Client: The target is a bacterial exonuclease domain-containing protein: MLDSLKREYNRKHLQDEDFAFLFAESPPNEVACVSCKTTSLDIKQAEILSIAAVIVKNSKIFTSQKLELLVKPQANGLEPPQAIKQFLQFIGSRPLVGYYLEFDVAVINKYVKTLLGIILPNRQIEVSGLYYDKKQSMIPQGNIDLRFDTLLRELDLPLLSGKDDAVNKALMTAIMYLKLQHIEKL

My starting minibinder is: MNVKGMTLEQLIEFLREMAETATDDEIYEIMDEIGLQEPYFTKEELKEAFHAFVDVVEERKAR

The predicted pose of the binder on its target:
């Protein structure tokens, strides 16, 4: 009940009706896997350096449908409002998938709030949470390691090859998401 | 306060009463529990946000 009331409140504050599509019904069987690089791990101080997204549709990763935006003050970066508008147009109303997604969304919301008067209404899916749920059913009393490198190893995925960029992380997160959707146990 | 546990009927009656009687601190507590408090709000902006949320709840009830 509160979630739907907050969604209506959020919609009421939208300052640009060209972005009303963010509140549309989510397309079925589609998600956008999102990752950001930021200047800080402190949400209050963090500024976006780059933002990436990759579409997963019908259990397939569409690498031809990927977005990578560089943002000022990074060299050759877009102005933040332009970068955020392109990002919003790319993700649409799709659920968002990510690793430590709450942080990325919190940082992005600073820009979305300034630009549009709202926060992202998209449903959020945390891959570390999906992993935790499956792992906990196997090891109920143990501490579960949720580090990105641990998820890569446990899901038989290669470690990131030295490049720490947002698009590579979004792609690996998309693969994690699909593997976690299709396995019954780890 | 336990706003998250209320039915729509309970919530609207609570908000109608609080719209008449709430102190600034009570409005802050309500909006913080709902998740609509922003750290940069002035007292006036927080009150405006509170009444905007009350309007949303009233509009849903009227449907």
């Amino acid at each position: 009940m509160l979630d739907s009331l907050k969604r209506e409140y959020n919609r009421k504050h939208l300052q640009d009706e060209d972005f009303a599509f963010l509140f549309a019904e989510s397309p079925p069987n589609e998600v956008a896997c999102v990752s950001c690089k930021t200047t800080s791990l402190d949400i209050k101080q963090a500024e976006i350096l780059s933002i990436a997204a990759v579409i997963v549709k019908n259990s397939k990763i569409f690498t031809s449908q990927k977005l990578e935006l560089l943002v000022k003050p990074q060299a050759n970066g877009l102005e933040p409002p332009q970068a955020i508008k392109q990002f919003l147009q790319f993700i649409g109303s799709r659920p968002l998938v990510g690793y430590y997604l709450e942080f990325d969304v919190a940082v992005i919301n600073k820009y979305v709030k300034t630009l549009l008067g709202i926060i992202l209404p998209n449903r959020q899916i945390e891959v570390s949470g999906l992993y935790y749920d499956k792992k906990q059913s196997m090891i109920p009393q143990g501490n579960i390691d949720l580090r990105f490198d641990t998820l890569l190893r446990e899901l038989d995925l290669p470690l990131l090859s030295g490049k720490d960029d947002a698009v590579n992380k979004a792609l690996m997160t998309a693969i994690m998401y699909l593997k976690l959707q299709h396995i019954e146990k780890l | 306060m336990n706003v998250k546990g209320m039915t729509l009927e309970q919530l609207i009656e609570f908000l109608r009463e609080m719209a008449e009687t709430a102190t600034d601190d009570e409005i802050y507590e309500i909006m913080d529990e709902i998740g609509l408090q922003e750290p940069y709000f002035t007292k006036e902006e927080l009150k405006e946000a509170f009444h905007a949320f009350v309007d949303v709840v009233e509009e849903r009830k009227a449907r």

Where do they meet?

Consultant: At the target's N-terminal helix and the M1 preceding it. From the binder's third helix, F53, V56 and V57 cover target L5 and Y9, while E59, R60 and the terminal R63 form salt bridges with target K12 and E8. Binder V3, L8 and L11 touch target M1 and L2. All structures and binding effects here are computed predictions, not measurements.

Client: Take the binder mutation V56I first. Does predicted binding drop?

Consultant: Yes, sharply. V56 rests against target E8 and Y9, and with isoleucine no reliable complex emerges. One extra carbon seems too much, suggesting a tight fit. The starting design remains the incumbent, the best so far.

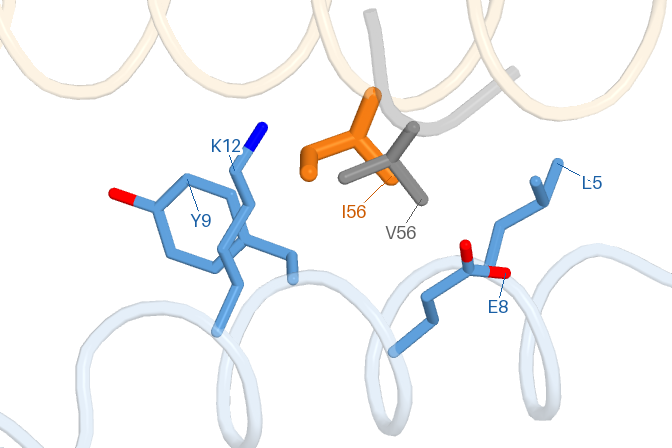
V56I beside target L5, E8, Y9 and K12, with the old side chain gray, the new one orange and target residues blue. These views use one predicted model apiece and draw its polar contacts as dashes; a bond that most other predictions lack is treated as absent in the text.

Client: Is I34W with F53V and V56N harmful or helpful?

Consultant: Very harmful, the predictions say. I34, in the second helix, touches target K6, while F53 and V56 cover the target helix. The candidate has no dependable placement. Shrinking F53 and making position 56 polar could both erode hydrophobic packing, but their effects can't be separated.

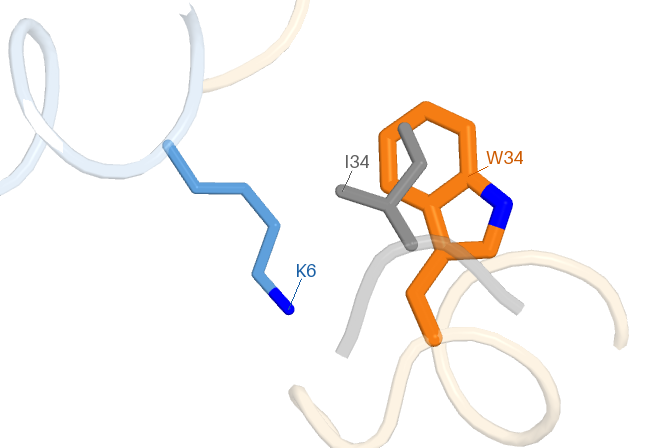
I34W near target K6, with the variant laid onto the earlier design's pose.

Client: Describe the predicted consequence of V3L plus A49N.

Consultant: Improvement. Loop residue 3 still lies against target L2. In the third helix, A49 only grazes target Y9, whereas asparagine's amide hydrogen-bonds to it. The binder's central loop also engages: G35 takes over I34's backbone hydrogen bond to target K6, P39 meets target I43, and Y40 bonds to the backbone of target K110. The mutations share the credit, and both enter the new incumbent.

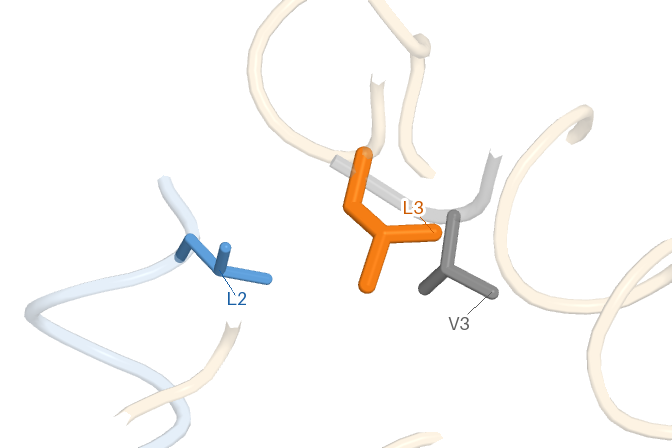
V3L next to target L2.

Client: Against that incumbent, do I34H, F41H and F53R improve predicted binding?

Consultant: No, it declines steeply, and the binder's position becomes uncertain. I34 now only brushes the target, but loop residue F41 leans on target K113, and F53 on target L5 and Y9. Arginine in that last hydrophobic spot is a plausible culprit, though not isolated.

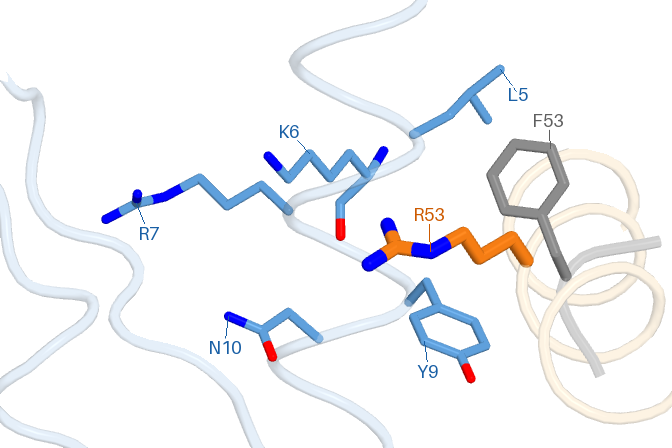
F53R near target L5, K6, R7, Y9 and N10, with the variant laid onto the earlier design's pose.

Client: Judge E38M, P39I and F53W together. Does modelled binding fall?

Consultant: Yes, a long way, with no trustworthy arrangement. Loop residue E38 skims target A106, N109 and I119, and P39 sits against target I43. Losing proline may loosen the loop, or tryptophan may be too big for F53's place.

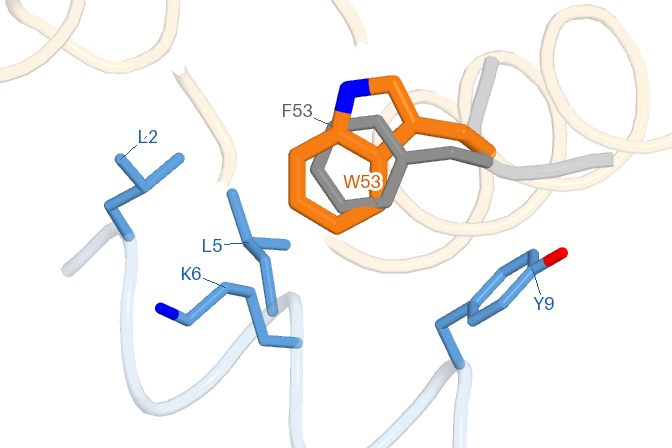
F53W among target L2, L5, K6 and Y9.

Client: Does R60K help or harm the complex?

Consultant: It is predicted to harm it badly. R60, late in the third helix, reaches target S4, L5 and E8. Lysine keeps the L5 contact and the E8 salt bridge but loses S4, including a hydrogen bond. Preserving the charge is not enough, though whether S4 explains so large a loss is unclear.

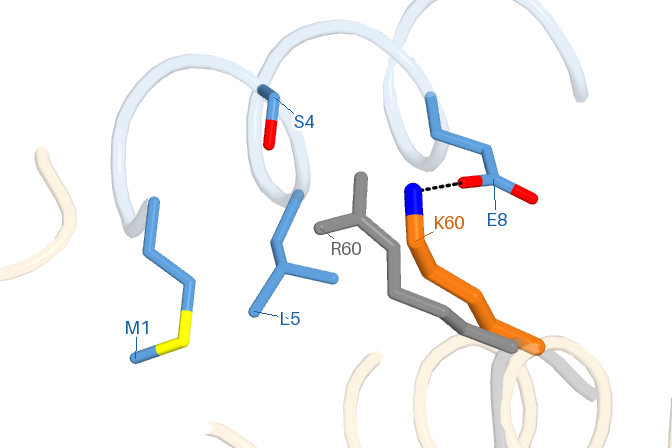
R60K beside target M1, S4, L5 and E8.

Client: Sum up the effect of L11H, V56F and V57A.

Consultant: A severe predicted decline. L11, in the first helix, contacts target M1, V56 contacts target E8 and Y9, and V57 contacts target L5. No credible docking remains. If isoleucine crowds position 56, phenylalanine probably does too, while the other mutations remove hydrophobic surface.

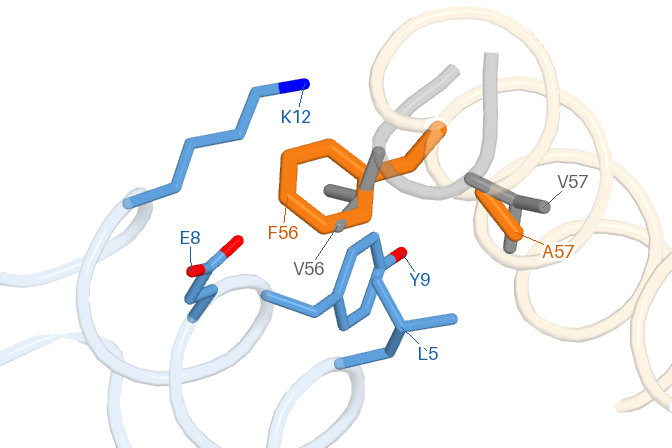
V56F and V57A near target L5, E8, Y9 and K12.

Client: Is L3A expected to bind better than the incumbent?

Consultant: No, much worse. Alanine hardly reaches target L2, which leucine packs against. The loop contacts made by G35 and P39 disappear, along with Y40's hydrogen bond, and I34 returns to target K6. Bulk at position 3 may therefore help set how the whole binder sits.

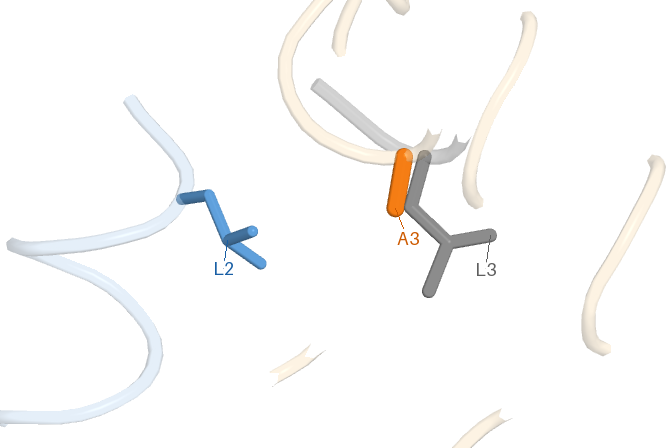
L3A next to target L2.

Client: With F53D alone, does predicted binding weaken?

Consultant: Yes, drastically, leaving no convincing complex. A small charged group replaces the ring lying on target L5 and Y9. Burying a carboxylate there is probably costly, and this candidate isolates position 53 as sensitive.

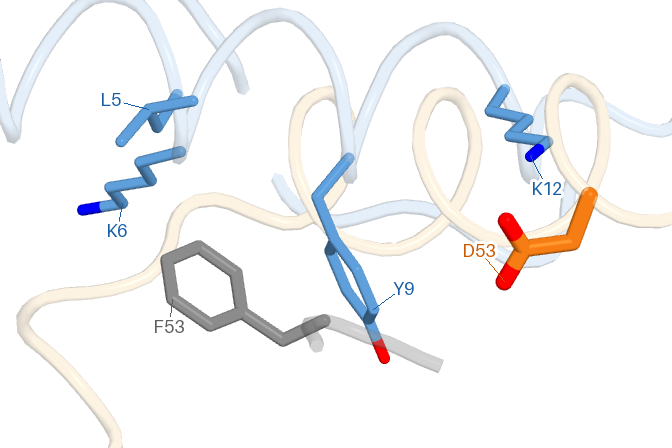
F53D near target L5, K6, Y9 and K12, with the variant laid onto the earlier design's pose.

Client: Is the pair L3F and F53L helpful or harmful?

Consultant: Strongly harmful in the modelling, which can't place the binder reliably. The residue facing target L2 grows, and the one facing target L5 and Y9 shrinks. Both stay hydrophobic, so shape seems to matter, at one position or both.

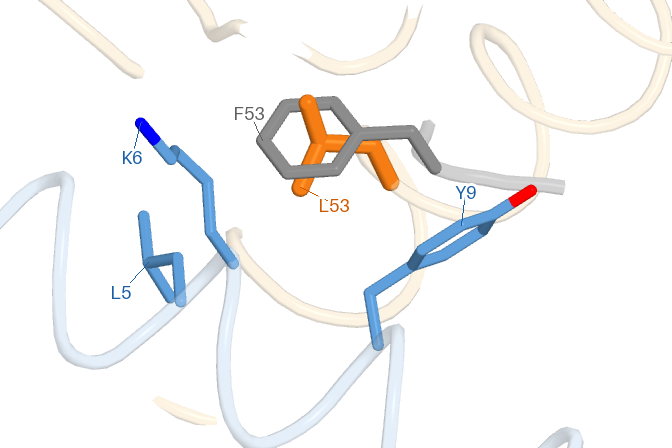
F53L beside target L5, K6 and Y9.

Client: In brief, what follows from G35E, Y40I and R63K?

Consultant: A large predicted loss, with no settled pose. G35 bonds to target K6 through its backbone, Y40 holds target K110, and R63 pairs with target E8. Glycine may permit a loop shape that glutamate resists, but any of the three could be responsible.

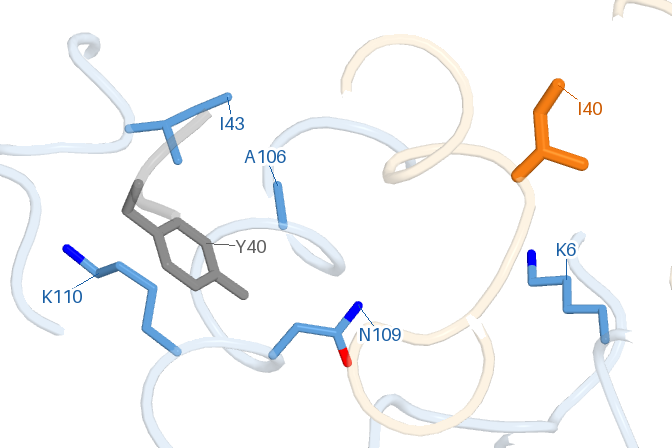
Y40I near target K6, I43, A106, N109 and K110, with the variant laid onto the earlier design's pose.

Client: Does I27L improve on the incumbent?

Consultant: Yes, predicted binding improves. Neither residue at this second-helix position keeps contact with the target, yet binder Y40 gains packing on target I43. Leucine generally suits helices better and may adjust the fold, but the contacts don't establish a cause. This candidate becomes the incumbent.

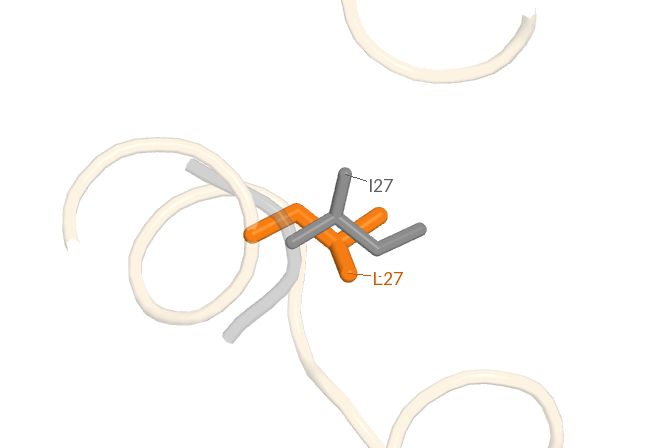
I27L, with no target residue close enough to be drawn.

Client: Consider I34Q with V56R. Does computed binding drop?

Consultant: Yes, heavily, and the docking is unresolved. I34 now packs against target L2, and V56 against target E8 and Y9. Arginine might seem a partner for that glutamate, but its length probably suits the tight spot poorly. Glutamine may contribute to the loss too.

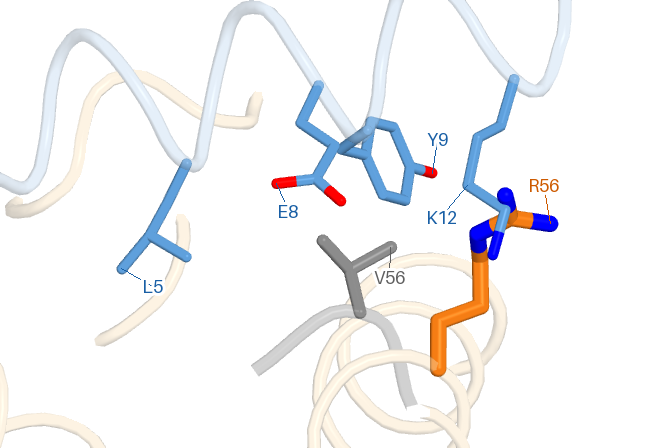
V56R near target L5, E8, Y9 and K12, with the variant laid onto the earlier design's pose.

Client: Is V57M good or bad for the complex?

Consultant: Very bad, by prediction. Methionine touches target L5 just as valine does, and binder L8 gains a contact there too. The contacts don't explain the loss; perhaps a long, flexible side chain fits less well than a compact one.

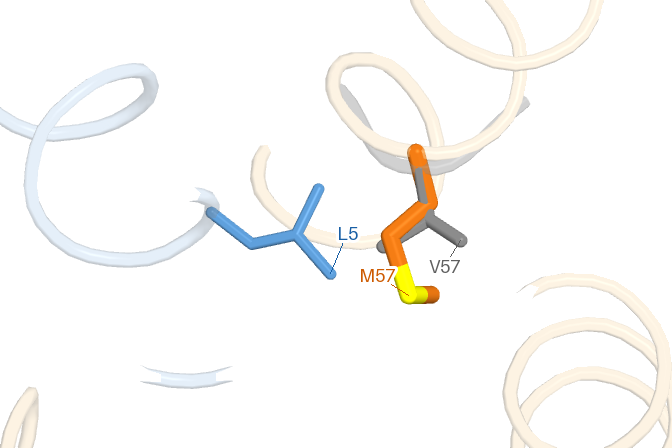
V57M against target L5.

Client: Give me a short verdict on L36A, A52G and R63M.

Consultant: A steep predicted decline, without a reliable binding mode. Loop residue L36 covers target K6 and Y9, and A52, in the third helix, also touches Y9. Trimming both likely exposes that tyrosine, while methionine cannot replace R63's salt bridge to target E8.

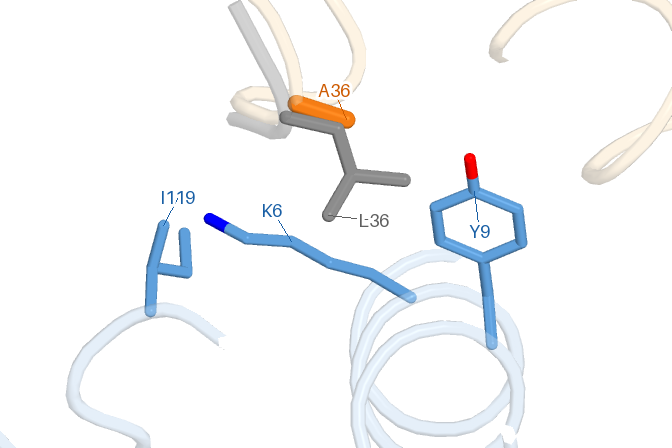
L36A near target K6, Y9 and I119.

Client: Do T7N, Y40K and E59L raise predicted binding over the incumbent's?

Consultant: No, it falls far below. Position 7 grazes target M1 either way. K40 gives up tyrosine's contacts with target I43 and K110 and sits near the like-charged target K113, while L59 loses the salt bridge to target K12. The bond to target K6 shifts from G35 back to I34. Binder E38 gains a salt bridge with K113, apparently too little compensation.

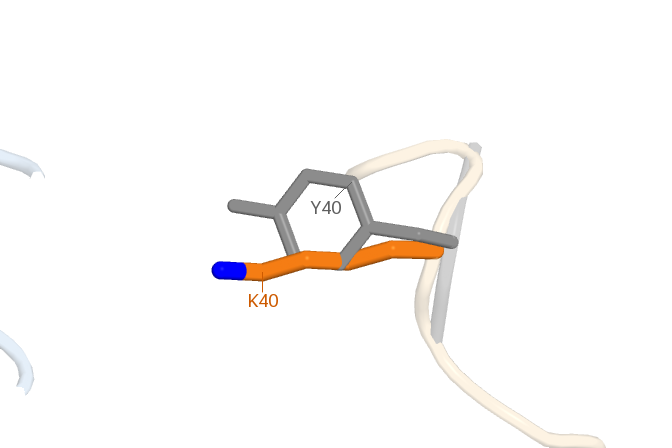
Y40K, with the old binder laid onto the new pose and no target residue close enough to be drawn.

Client: And F53A with E59Q: is binding expected to drop?

Consultant: Yes, greatly, and the complex is left undefined. Alanine removes the ring from target L5 and Y9, and glutamine removes the charge facing target K12. The missing ring fits the earlier results at position 53, though it isn't tested alone here.

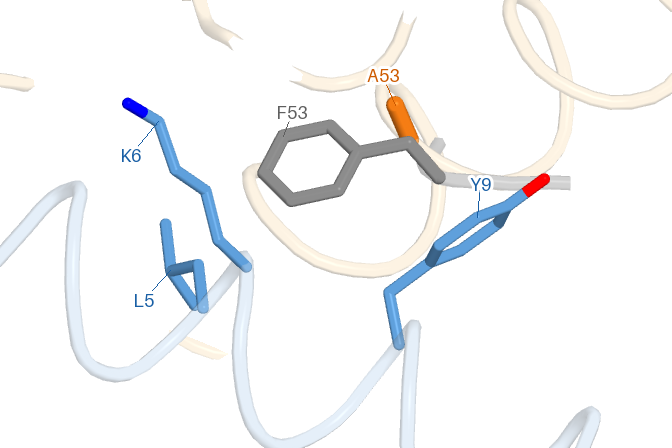
F53A beside target L5, K6 and Y9.

Client: Are I12L, Y40T and R60V together harmful or helpful?

Consultant: Helpful, according to the prediction, so all three are kept. Position 12, in the first helix, stays out of steady contact. T40 packs on target K44 and K110, giving up tyrosine's hydrogen bond and I43 contact. V60 keeps only target L5, so the S4 bonds and this position's E8 salt bridge are dispensable here, and losing S4 alone is a doubtful explanation for R60K. Binder L8 gains target L5, E38 settles against target N109 and I119, and A52 leaves target Y9. Better nonpolar packing may be the reason, but no single mutation can be credited.

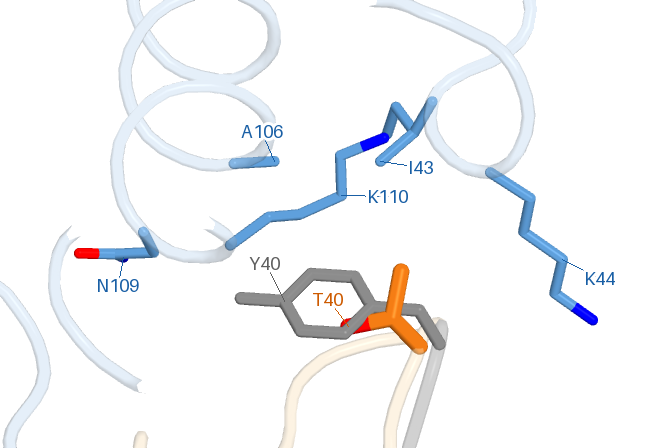
Y40T among target I43, K44, A106, N109 and K110.

Client: Which design is best overall?

Consultant: That one, carrying V3L, I12L, I27L, Y40T, A49N and R60V. It has a confidently modelled interface and is predicted to bind far better than the start: MNLKGMTLEQLLEFLREMAETATDDELYEIMDEIGLQEPTFTKEELKENFHAFVDVVEEVKAR

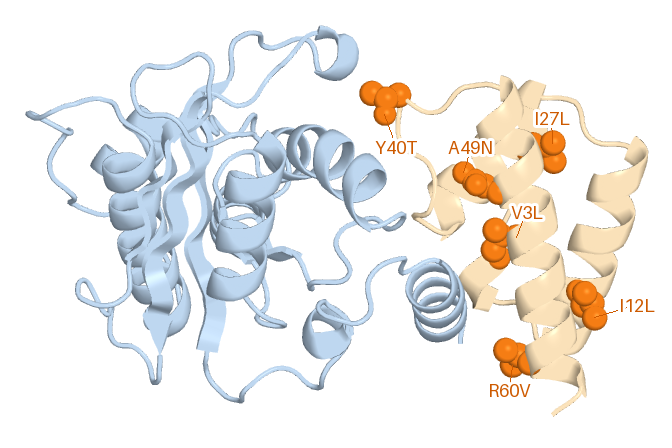
The final complex, with the target pale blue, the binder pale orange and side chains that differ from the start as orange spheres.

Client: So what does this target want from a binder?

Consultant: The predictions favor closely fitted hydrophobic cover for target L5 and Y9: phenylalanine at binder position 53 and compact valines at 56 and 57, supported by L8, L11, L36 and V60 around the target's N-terminal end. At the edges, they favor a hydrogen-bonding N49 for target Y9, the G35 backbone for target K6, and R63 for target E8. Binder residues 38 to 41 extend the interface to target I43, K44, N109, K110, K113 and I119. Leucine is preferred to alanine at 3, and to isoleucine at 27, away from the interface.

They disfavor larger residues at 56 or 57, lysine at 60, and replacing F53, although only aspartate is tested alone there. More tentatively, they argue against positive charge at 40, near the target's lysines.